# Teaching a Nanobody to Hold ZapA: What Each Change Did

ZapA is a bacterial cell division protein. The target here is the sequence from a Bacillota bacterium, possibly only one domain of it:

Target, ZapA: MGEDRNKVNVRIFGEEYTLKGRANPEYIKEIAHYVDAIMQEIKERNPKLASTQVAVLAAVNIADLYFTSRWNEKGWAAREKGDDKPEGGEE

The starting binder is a nanobody, a single antibody domain that grips mainly through three loops, CDR1 to CDR3:

Starting design: QVKLEESGGGSVQAGGSLRLSCAASGHISRADPMGWFRQVPGKEREGVARILLLLDRTWYADSVRDRFTISQDNAKNTVYLQMNSLKLEDTAIYYCTLEKIPVSFSLERRIVWGQGTQVTVSS

This is the structural model for those sequences.
Amino acid sequence: MGEDRNKVNVRIFGEEYTLKGRANPEYIKEIAHYVDAIMQEIKERNPKLASTQVAVLAAVNIADLYFTSRWNEKGWAAREKGDDKPEGGEE
Amino acid sequence: QVKLEESGGGSVQAGGSLRLSCAASGHISRADPMGWFRQVPGKEREGVARILLLLDRTWYADSVRDRFTISQDNAKNTVYLQMNSLKLEDTAIYYCTLEKIPVSFSLERRIVWGQGTQVTVSS
Repeated sequence: MGEDRNKVNVRIFGEEYTLKGRANPEYIKEIAHYVDAIMQEIKERNPKLASTQVAVLAAVNIADLYFTSRWNEKGWAAREKGDDKPEGGEE
Repeated sequence: QVKLEESGGGSVQAGGSLRLSCAASGHISRADPMGWFRQVPGKEREGVARILLLLDRTWYADSVRDRFTISQDNAKNTVYLQMNSLKLEDTAIYYCTLEKIPVSFSLERRIVWGQGTQVTVSS
């Protein structure tokens, strides 16, 4: 390789960005797509949130996924029973 | 509104293989991780494998790494657990899970559980 940084145009939550980096362009597109998917799900299920609140909550979810990706006891494995309640809306 | 149906459990000799399937129906977000937990009677449930459907990214408990593989078929909304080199200690009820991400600042996470499927490994 030895190329300069890649430039990838993406759309996240309705806005366009040019992301630059040495990472594989398909990987850059994938992470942008993932952030967009989380933000869209949050807005769909909680339409009252402002865009900045959607972004913060998306960041919290990504951080939680990052820390629980190592199978720590506090994050992923601790959830059980009673978790089949219908999702409630935020007041 | 998400419903999970497991299949593929059964009995097998140590060293053998089984493949579990979990079909999801209802409102499915690709941002919600899916996975498998297992439970030996009298013990707490433990995570086995987890997959983030959108990125096809997988995680495994150390006890099953290199023997179990989680995978997906997006066309069928189905997640699989291929279990190879099975040991007596793998005997448990296996539950499919879907982890609904929190969509409010209460940060409550909800796990949808399947009904469970028995896996029995004998010598």

Residues are numbered sequentially along each chain. All the structures and outcomes below are computed, not measured: plausible predictions from a structural model that no experiment has checked.

In its modelled pose, the nanobody lies against a largely helical surface of ZapA. Binder CDR3 does much of the work. Its F105 sits among target Q53, V56 and L57, V103 rests on I42 and R45, and R109 forms a salt bridge with D64. In CDR2, L52, L54 and L55 gather around target Y34, while W59 covers L65 and S69 and R50 lies against W76. In CDR1, S29 hydrogen-bonds to target E41, and D32 sits near that same glutamate, with a matching negative charge.

## 1. R50N

The first mutant replaced R50, in binder CDR2, with asparagine. It ranked lower than the starting design, which remained the working design. R50 had lain along target W76, and the model could not place N50 with confidence. A likely reason is size: asparagine is much shorter than arginine and offers less surface to cover a tryptophan.

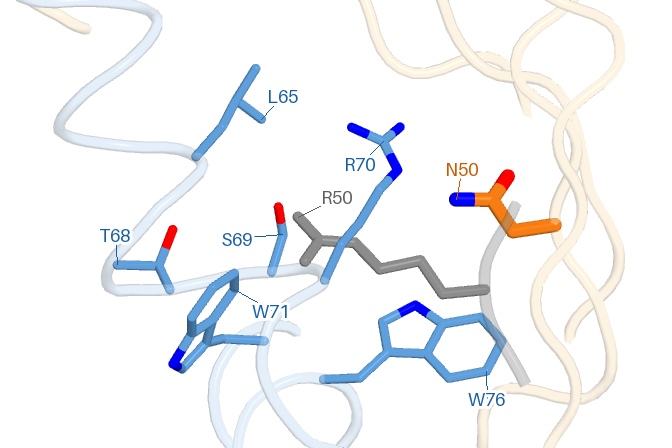
Close-up of R50N, with the old side chain in gray, the new one in orange and target residues, including W76, T68 and S69, in blue. Only one of the repeated predictions is pictured each time, with dashes for its possible hydrogen bonds; the discussion ignores those that don't recur across predictions.

## 2. H27Y + S104L

This mutant paired a CDR1 change, H27Y, with a CDR3 change, S104L. The calculation disfavored it, and the working design stayed put. Both original residues had only light contact with ZapA, H27 near E41, E44 and R45, and S104 near N46 and L57. Neither replacement was placed reliably, so the contacts cannot say which change did the harm.

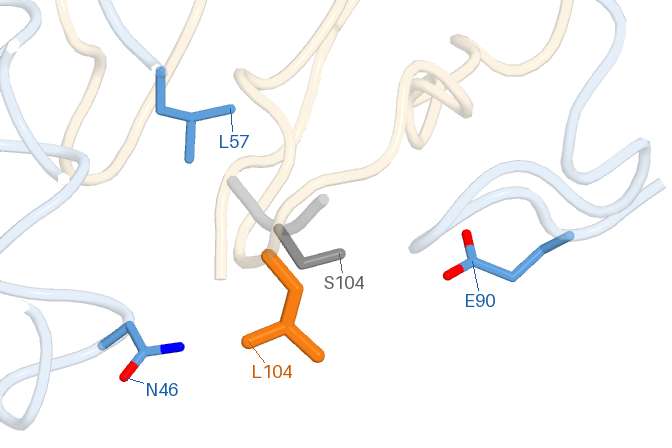
Close-up of S104L, near target N46, L57 and E90.

## 3. F105L

Here one CDR3 residue changed, F105 to leucine. The mutant underperformed in silico and was not carried forward. F105 fills a patch formed by target Q53, V56 and L57. Leucine is also hydrophobic, but it is smaller and lacks the flat aromatic ring, so it probably fills that patch less well. The model gave no dependable position for it.

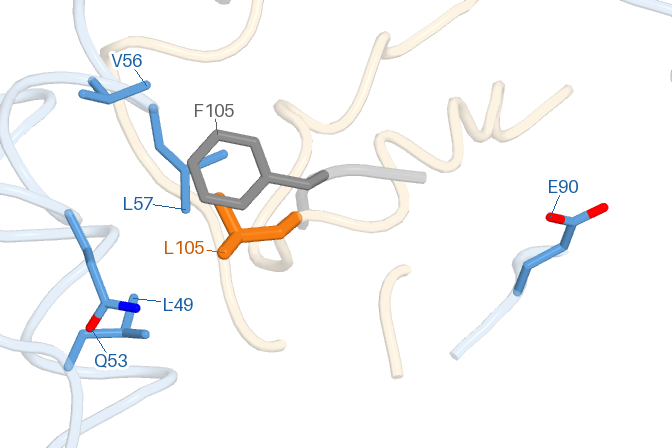
Close-up of F105L, with target Q53, V56 and L57 among the residues drawn.

## 4. R50G + L107R + R110P

Three changes came together: R50G in CDR2, and L107R and R110P in CDR3. The mutant ranked below the working design, which was kept. R50 had covered target W76, whereas glycine has no side chain to do so, a plausible part of the loss. L107 had brushed L57 and V60, and R110 had come near D83. With no trustworthy pose for the mutant, the three effects cannot be separated.

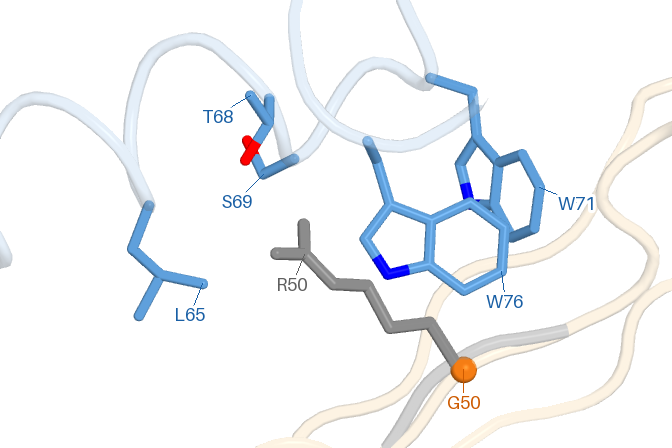
Close-up of R50G, laid onto the earlier design's pose, near target W76, T68 and S69.

## 5. I101D

I101, in CDR3, became aspartate. The calculation disfavored the change, and the working design was retained. I101 had rested against target E41. Aspartate would bring a negative charge towards a residue that is already negative, and repulsion probably contributed to the lower rank. The model was unsure where D101 would sit.

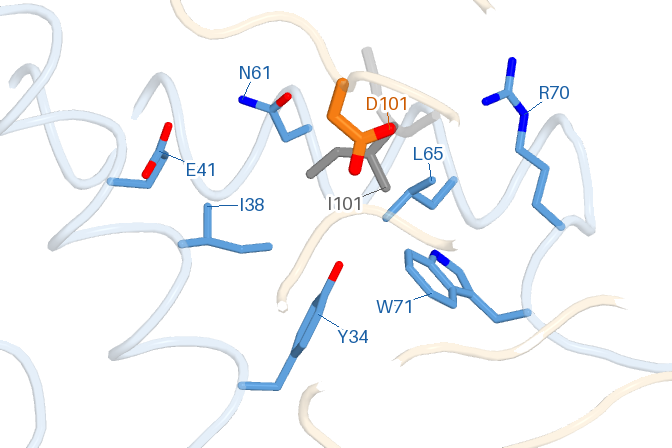
Close-up of I101D, near target I38, E41 and N61.

## 6. S29H + V103Q

This mutant combined S29H in CDR1 with V103Q in CDR3. It ranked lower, so neither change was kept. S29 had hydrogen-bonded to target E41. V103 had sat against I42 and R45 while its backbone hydrogen-bonded to N46. Swapping valine for polar glutamine may have cost hydrophobic contact with I42, but S29H changed too, and neither new side chain was placed securely.

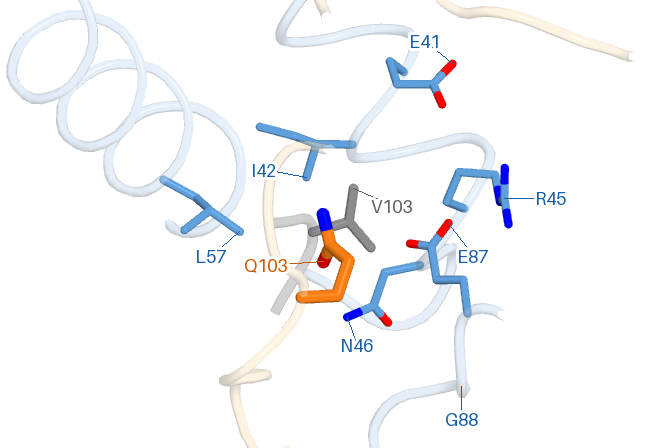
Close-up of V103Q, laid onto the earlier design's pose, near target I42, R45 and N46.

## 7. R110E

R110, near the end of CDR3, became glutamate, reversing its charge. The mutant scored level with the working design in silico, and the working design was left unchanged. R110 had only grazed target D83, and E110 made no lasting contact, which may be why so drastic a swap mattered so little. Nearby, I101 gained contact with N61, and K100 was no longer close to the like-charged R45.

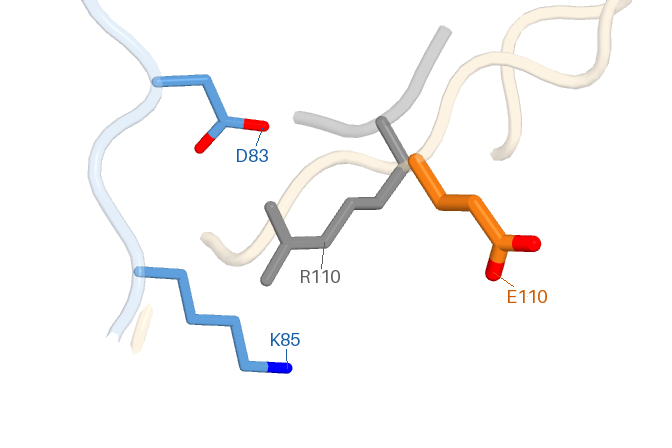
Close-up of R110E, near target D83 and K85.

## 8. P102I

P102, in the middle of CDR3, became isoleucine. This mutant ranked far higher and became the new working design. The backbone hydrogen bond from position 102 to target N61 survived the swap. Elsewhere, binder I101 now reached I38, and W113 settled against P86. That extra hydrophobic contact may have helped, though the contacts alone do not account for so large a gain.

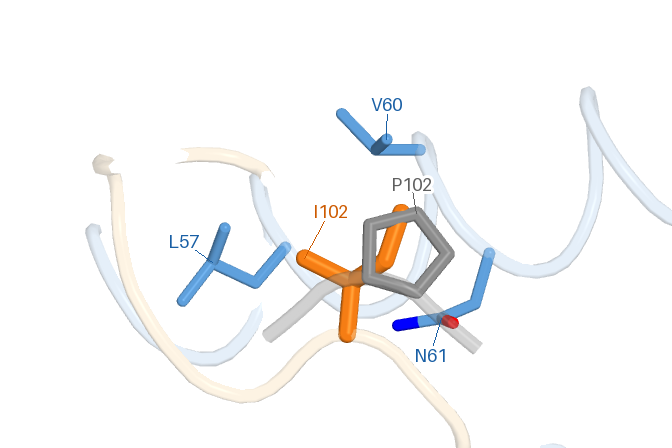
Close-up of P102I, near target L57, V60 and N61.

## 9. D32Y + I101L + R110D

Built on I102, this mutant added D32Y in CDR1 and I101L and R110D in CDR3. It outperformed the working design in silico and replaced it. Y32 hydrogen-bonded to and lay against target E41, where D32 had made no steady contact. L101 kept I38 and E41 and added N61. R110 had touched E91, a contact D110 gave up. Exchanging an acid for a neutral aromatic beside E41 probably helped, but the three changes were never separated.

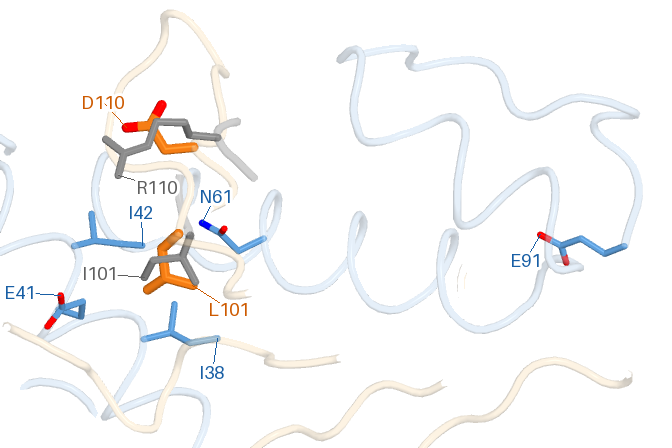
Close-up of I101L and R110D, near target I38, E41, N61 and E91.

## 10. S29G + Y32R

Both changes were in CDR1: S29G and Y32R. The result was a near tie, and the working design kept its tyrosine and serine. R32 left target E41, formed a salt bridge with D64 and hydrogen-bonded to the backbone of N61. G29 kept only a slight touch on E41. One good set of contacts seems to have been traded for another, since arginine's positive charge suits an acidic partner.

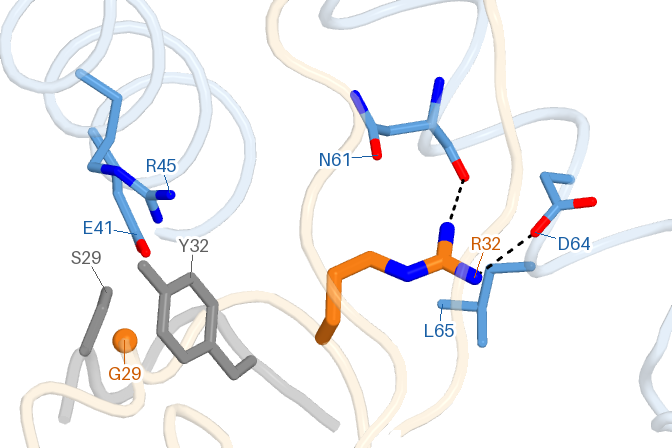
Close-up of Y32R and S29G, near target E41, N61 and D64.

## 11. R50E + L52W + W59S

Three CDR2 residues changed at once: R50E, L52W and W59S. The mutant ranked lower, and the working design was retained. R50 had hydrogen-bonded to target T68 and S69 and covered W76; E50 instead formed a salt bridge with R70. W52 moved from Y34 to L65, and S59 touched W71 rather than L65 and S69. The new salt bridge apparently did not repay what was lost, though the blame cannot be divided.

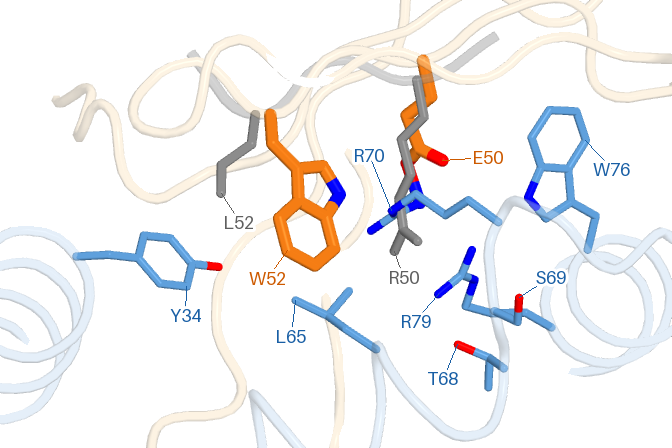
Close-up of R50E and L52W, near target Y34, L65, R70 and W76.

## 12. V103L

V103, in CDR3, became leucine, a slightly larger hydrophobic residue. The calculation disfavored it, and valine stayed. L103 kept every contact V103 had made: I42, R45 and the backbone hydrogen bond to N46. The differences lay elsewhere, as binder E99 lost a salt bridge with R79 and F105 lost contact with L49. The extra bulk may have disturbed these neighbors.

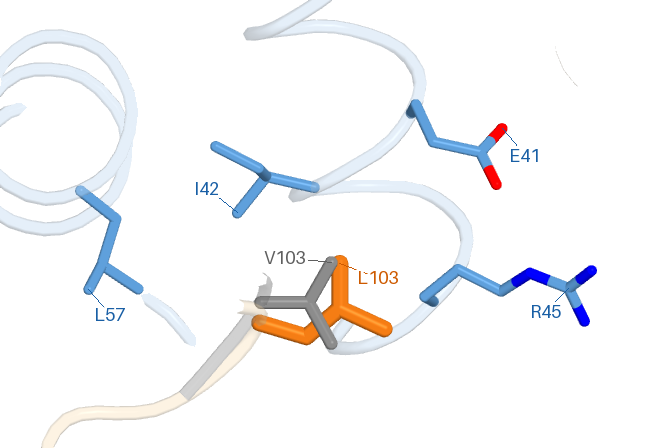
Close-up of V103L, near target E41, I42, R45 and L57.

## 13. L55Y + L101P + I102L

This mutant joined L55Y in CDR2 to L101P and I102L in CDR3. It ranked far lower, and nothing was carried forward. Y55 kept target E30 and Y34 and even added H33, while L102 preserved the backbone hydrogen bond to N61. P101, however, held only E41, losing I38 and N61. Proline's smaller, rigid side chain may reach less of the target, but the combination leaves that unproven.

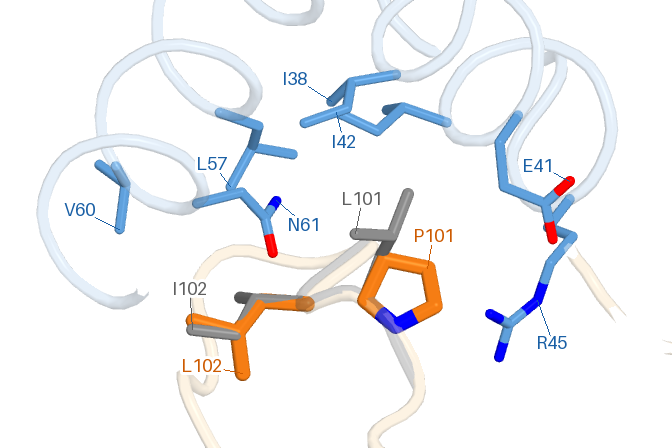
Close-up of L101P and I102L, near target I38, E41 and N61.

## 14. P33A + D110E

P33A, in CDR1, was paired with D110E, in CDR3. The pair ranked higher than the working design and took its place. Neither new residue made lasting contact with ZapA. Around them, H27 now rested on target E41, A31 on I38 and L52 on L65, while F105 lost L49 and W113 lost E80. These shifts do not clearly explain the improvement, nor show which change brought it.

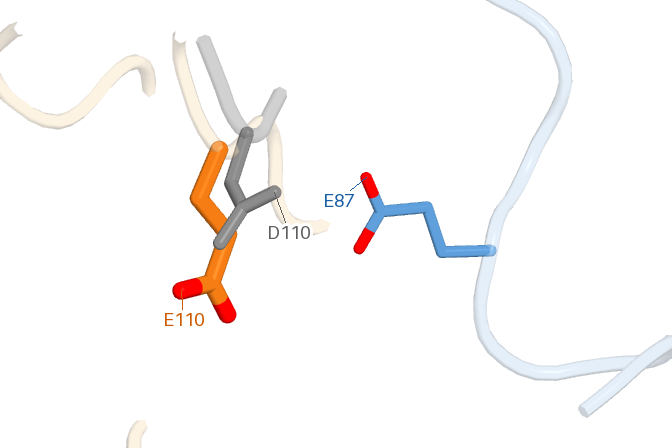
Close-up of D110E, near target E87.

## 15. Y32S + S104M

Y32S, in CDR1, was tested with S104M, in CDR3. The mutant fell far below the working design, which stayed as it was. Y32 had both hydrogen-bonded to and lain against target E41. Serine is too small to cover the same area, a likely contributor. S104 had only light contact with N46 and L57, and neither replacement had a reliable position.

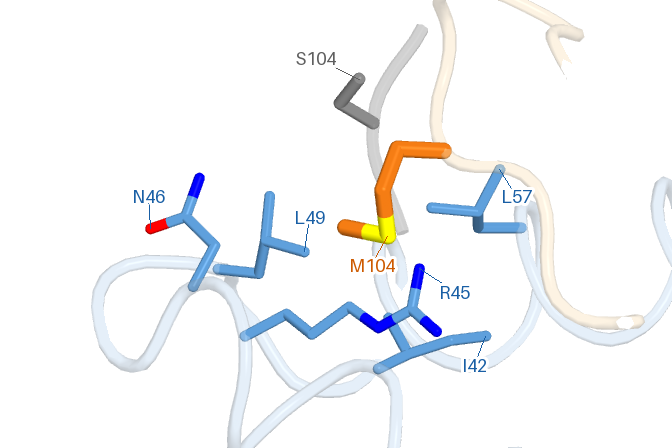
Close-up of S104M, near target N46, L49 and L57.

## 16. Y32N + L55F + I102L

Three changes were combined: Y32N in CDR1, L55F in CDR2 and I102L in CDR3. The calculation strongly disfavored the mutant, and none was kept. N32 lost tyrosine's contact with target E41, perhaps because its side chain is shorter and has no ring. F55 held Y34 but let go of E30. L102 kept its backbone hydrogen bond to N61. No single change can be blamed.

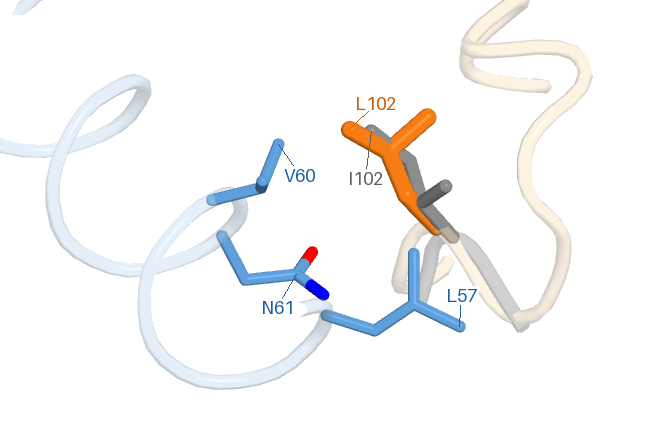
Close-up of I102L, near target L57, V60 and N61.

## 17. W59N + I111V

W59N, in CDR2, came with I111V, in CDR3. The mutant performed about as well as the working design in silico, and the working design stood. W59 by now rested only on target S69, and N59 scarcely reached it. Position 111 made no steady contact in either form. With so little contact at stake, losing the large tryptophan may simply have cost little.

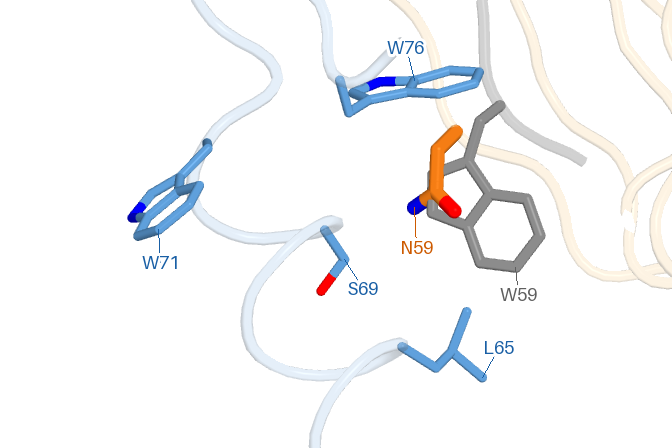
Close-up of W59N, near target L65, S69, W71 and W76.

## 18. Y32H + L55V + L101K

This mutant carried Y32H in CDR1, L55V in CDR2 and L101K in CDR3. It ranked far lower, leaving the working design in place. The originals had touched target E41, E30 with Y34, and I38 with E41 and N61, respectively. K101 would put a charge beside hydrophobic I38, a plausible penalty. But three contact residues changed together, and the model could not place any of them securely.

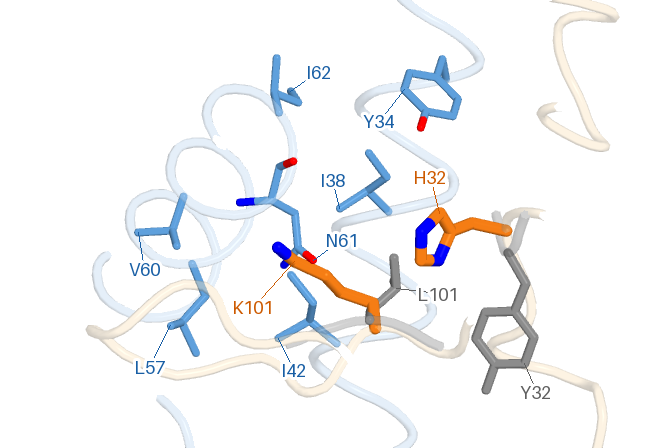
Close-up of L101K and Y32H, laid onto the earlier design's pose, near target Y34, I38 and N61.

## 19. A31Y

A31, in CDR1, became tyrosine. The mutant greatly underperformed in silico, and alanine was kept. Y31 actually gained contacts, hydrogen-bonding to target H33 and touching Y34 as well as A37 and I38. But the whole pose shifted, and H27 lost E41 and R45. The likeliest reason is bulk: a large ring where a small residue had fitted.

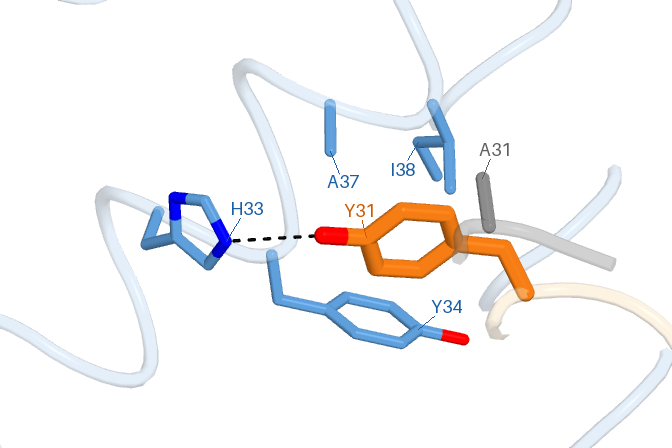
Close-up of A31Y, near target H33, Y34, A37 and I38.

## The final design

The best design overall was the mutant from trial 14. It differs from the start by D32Y, P33A, I101L, P102I and R110E, and is predicted to be far better.

Final design: QVKLEESGGGSVQAGGSLRLSCAASGHISRAYAMGWFRQVPGKEREGVARILLLLDRTWYADSVRDRFTISQDNAKNTVYLQMNSLKLEDTAIYYCTLEKLIVSFSLEREIVWGQGTQVTVSS

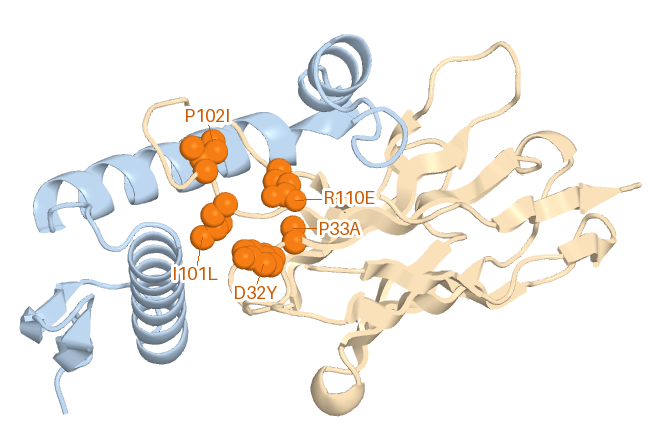
The whole final complex, with ZapA in pale blue, the nanobody in pale orange and the side chains that differ from the start as orange spheres.

## What this target wants from a binder

The predictions favor a binder whose CDR3 lays hydrophobic side chains along ZapA's helices. Position 105 wants phenylalanine, since even leucine ranked lower. Position 103 wants valine: leucine alone was worse, as was glutamine in a pair. Position 101 favors leucine or isoleucine. Aspartate alone ranked lower there, and proline and lysine appeared only in much poorer combinations. At 102, isoleucine gave the clearest single gain over proline; leucine there is unresolved.

In CDR1, position 31 should stay small. Position 32 seems to suit tyrosine, which can both cover E41 and hydrogen-bond to it. Arginine, tested with S29G, was about as good by turning to D64, while serine, asparagine and histidine all sat in far weaker combinations.

In CDR2, arginine at 50 is worth keeping, and leucine at 55 is the safe choice, though its replacements were never tested alone. Position 59 looks more forgiving: asparagine cost little alongside I111V. So does 110, where reversing the charge alone changed almost nothing.

What to avoid is an acid facing E41, a shortened side chain where W76 needs cover, and bulk where the fit is already close. A31Y adds a broader caution: more contacts at one position do not guarantee a better predicted binder if the rest of the interface has to move.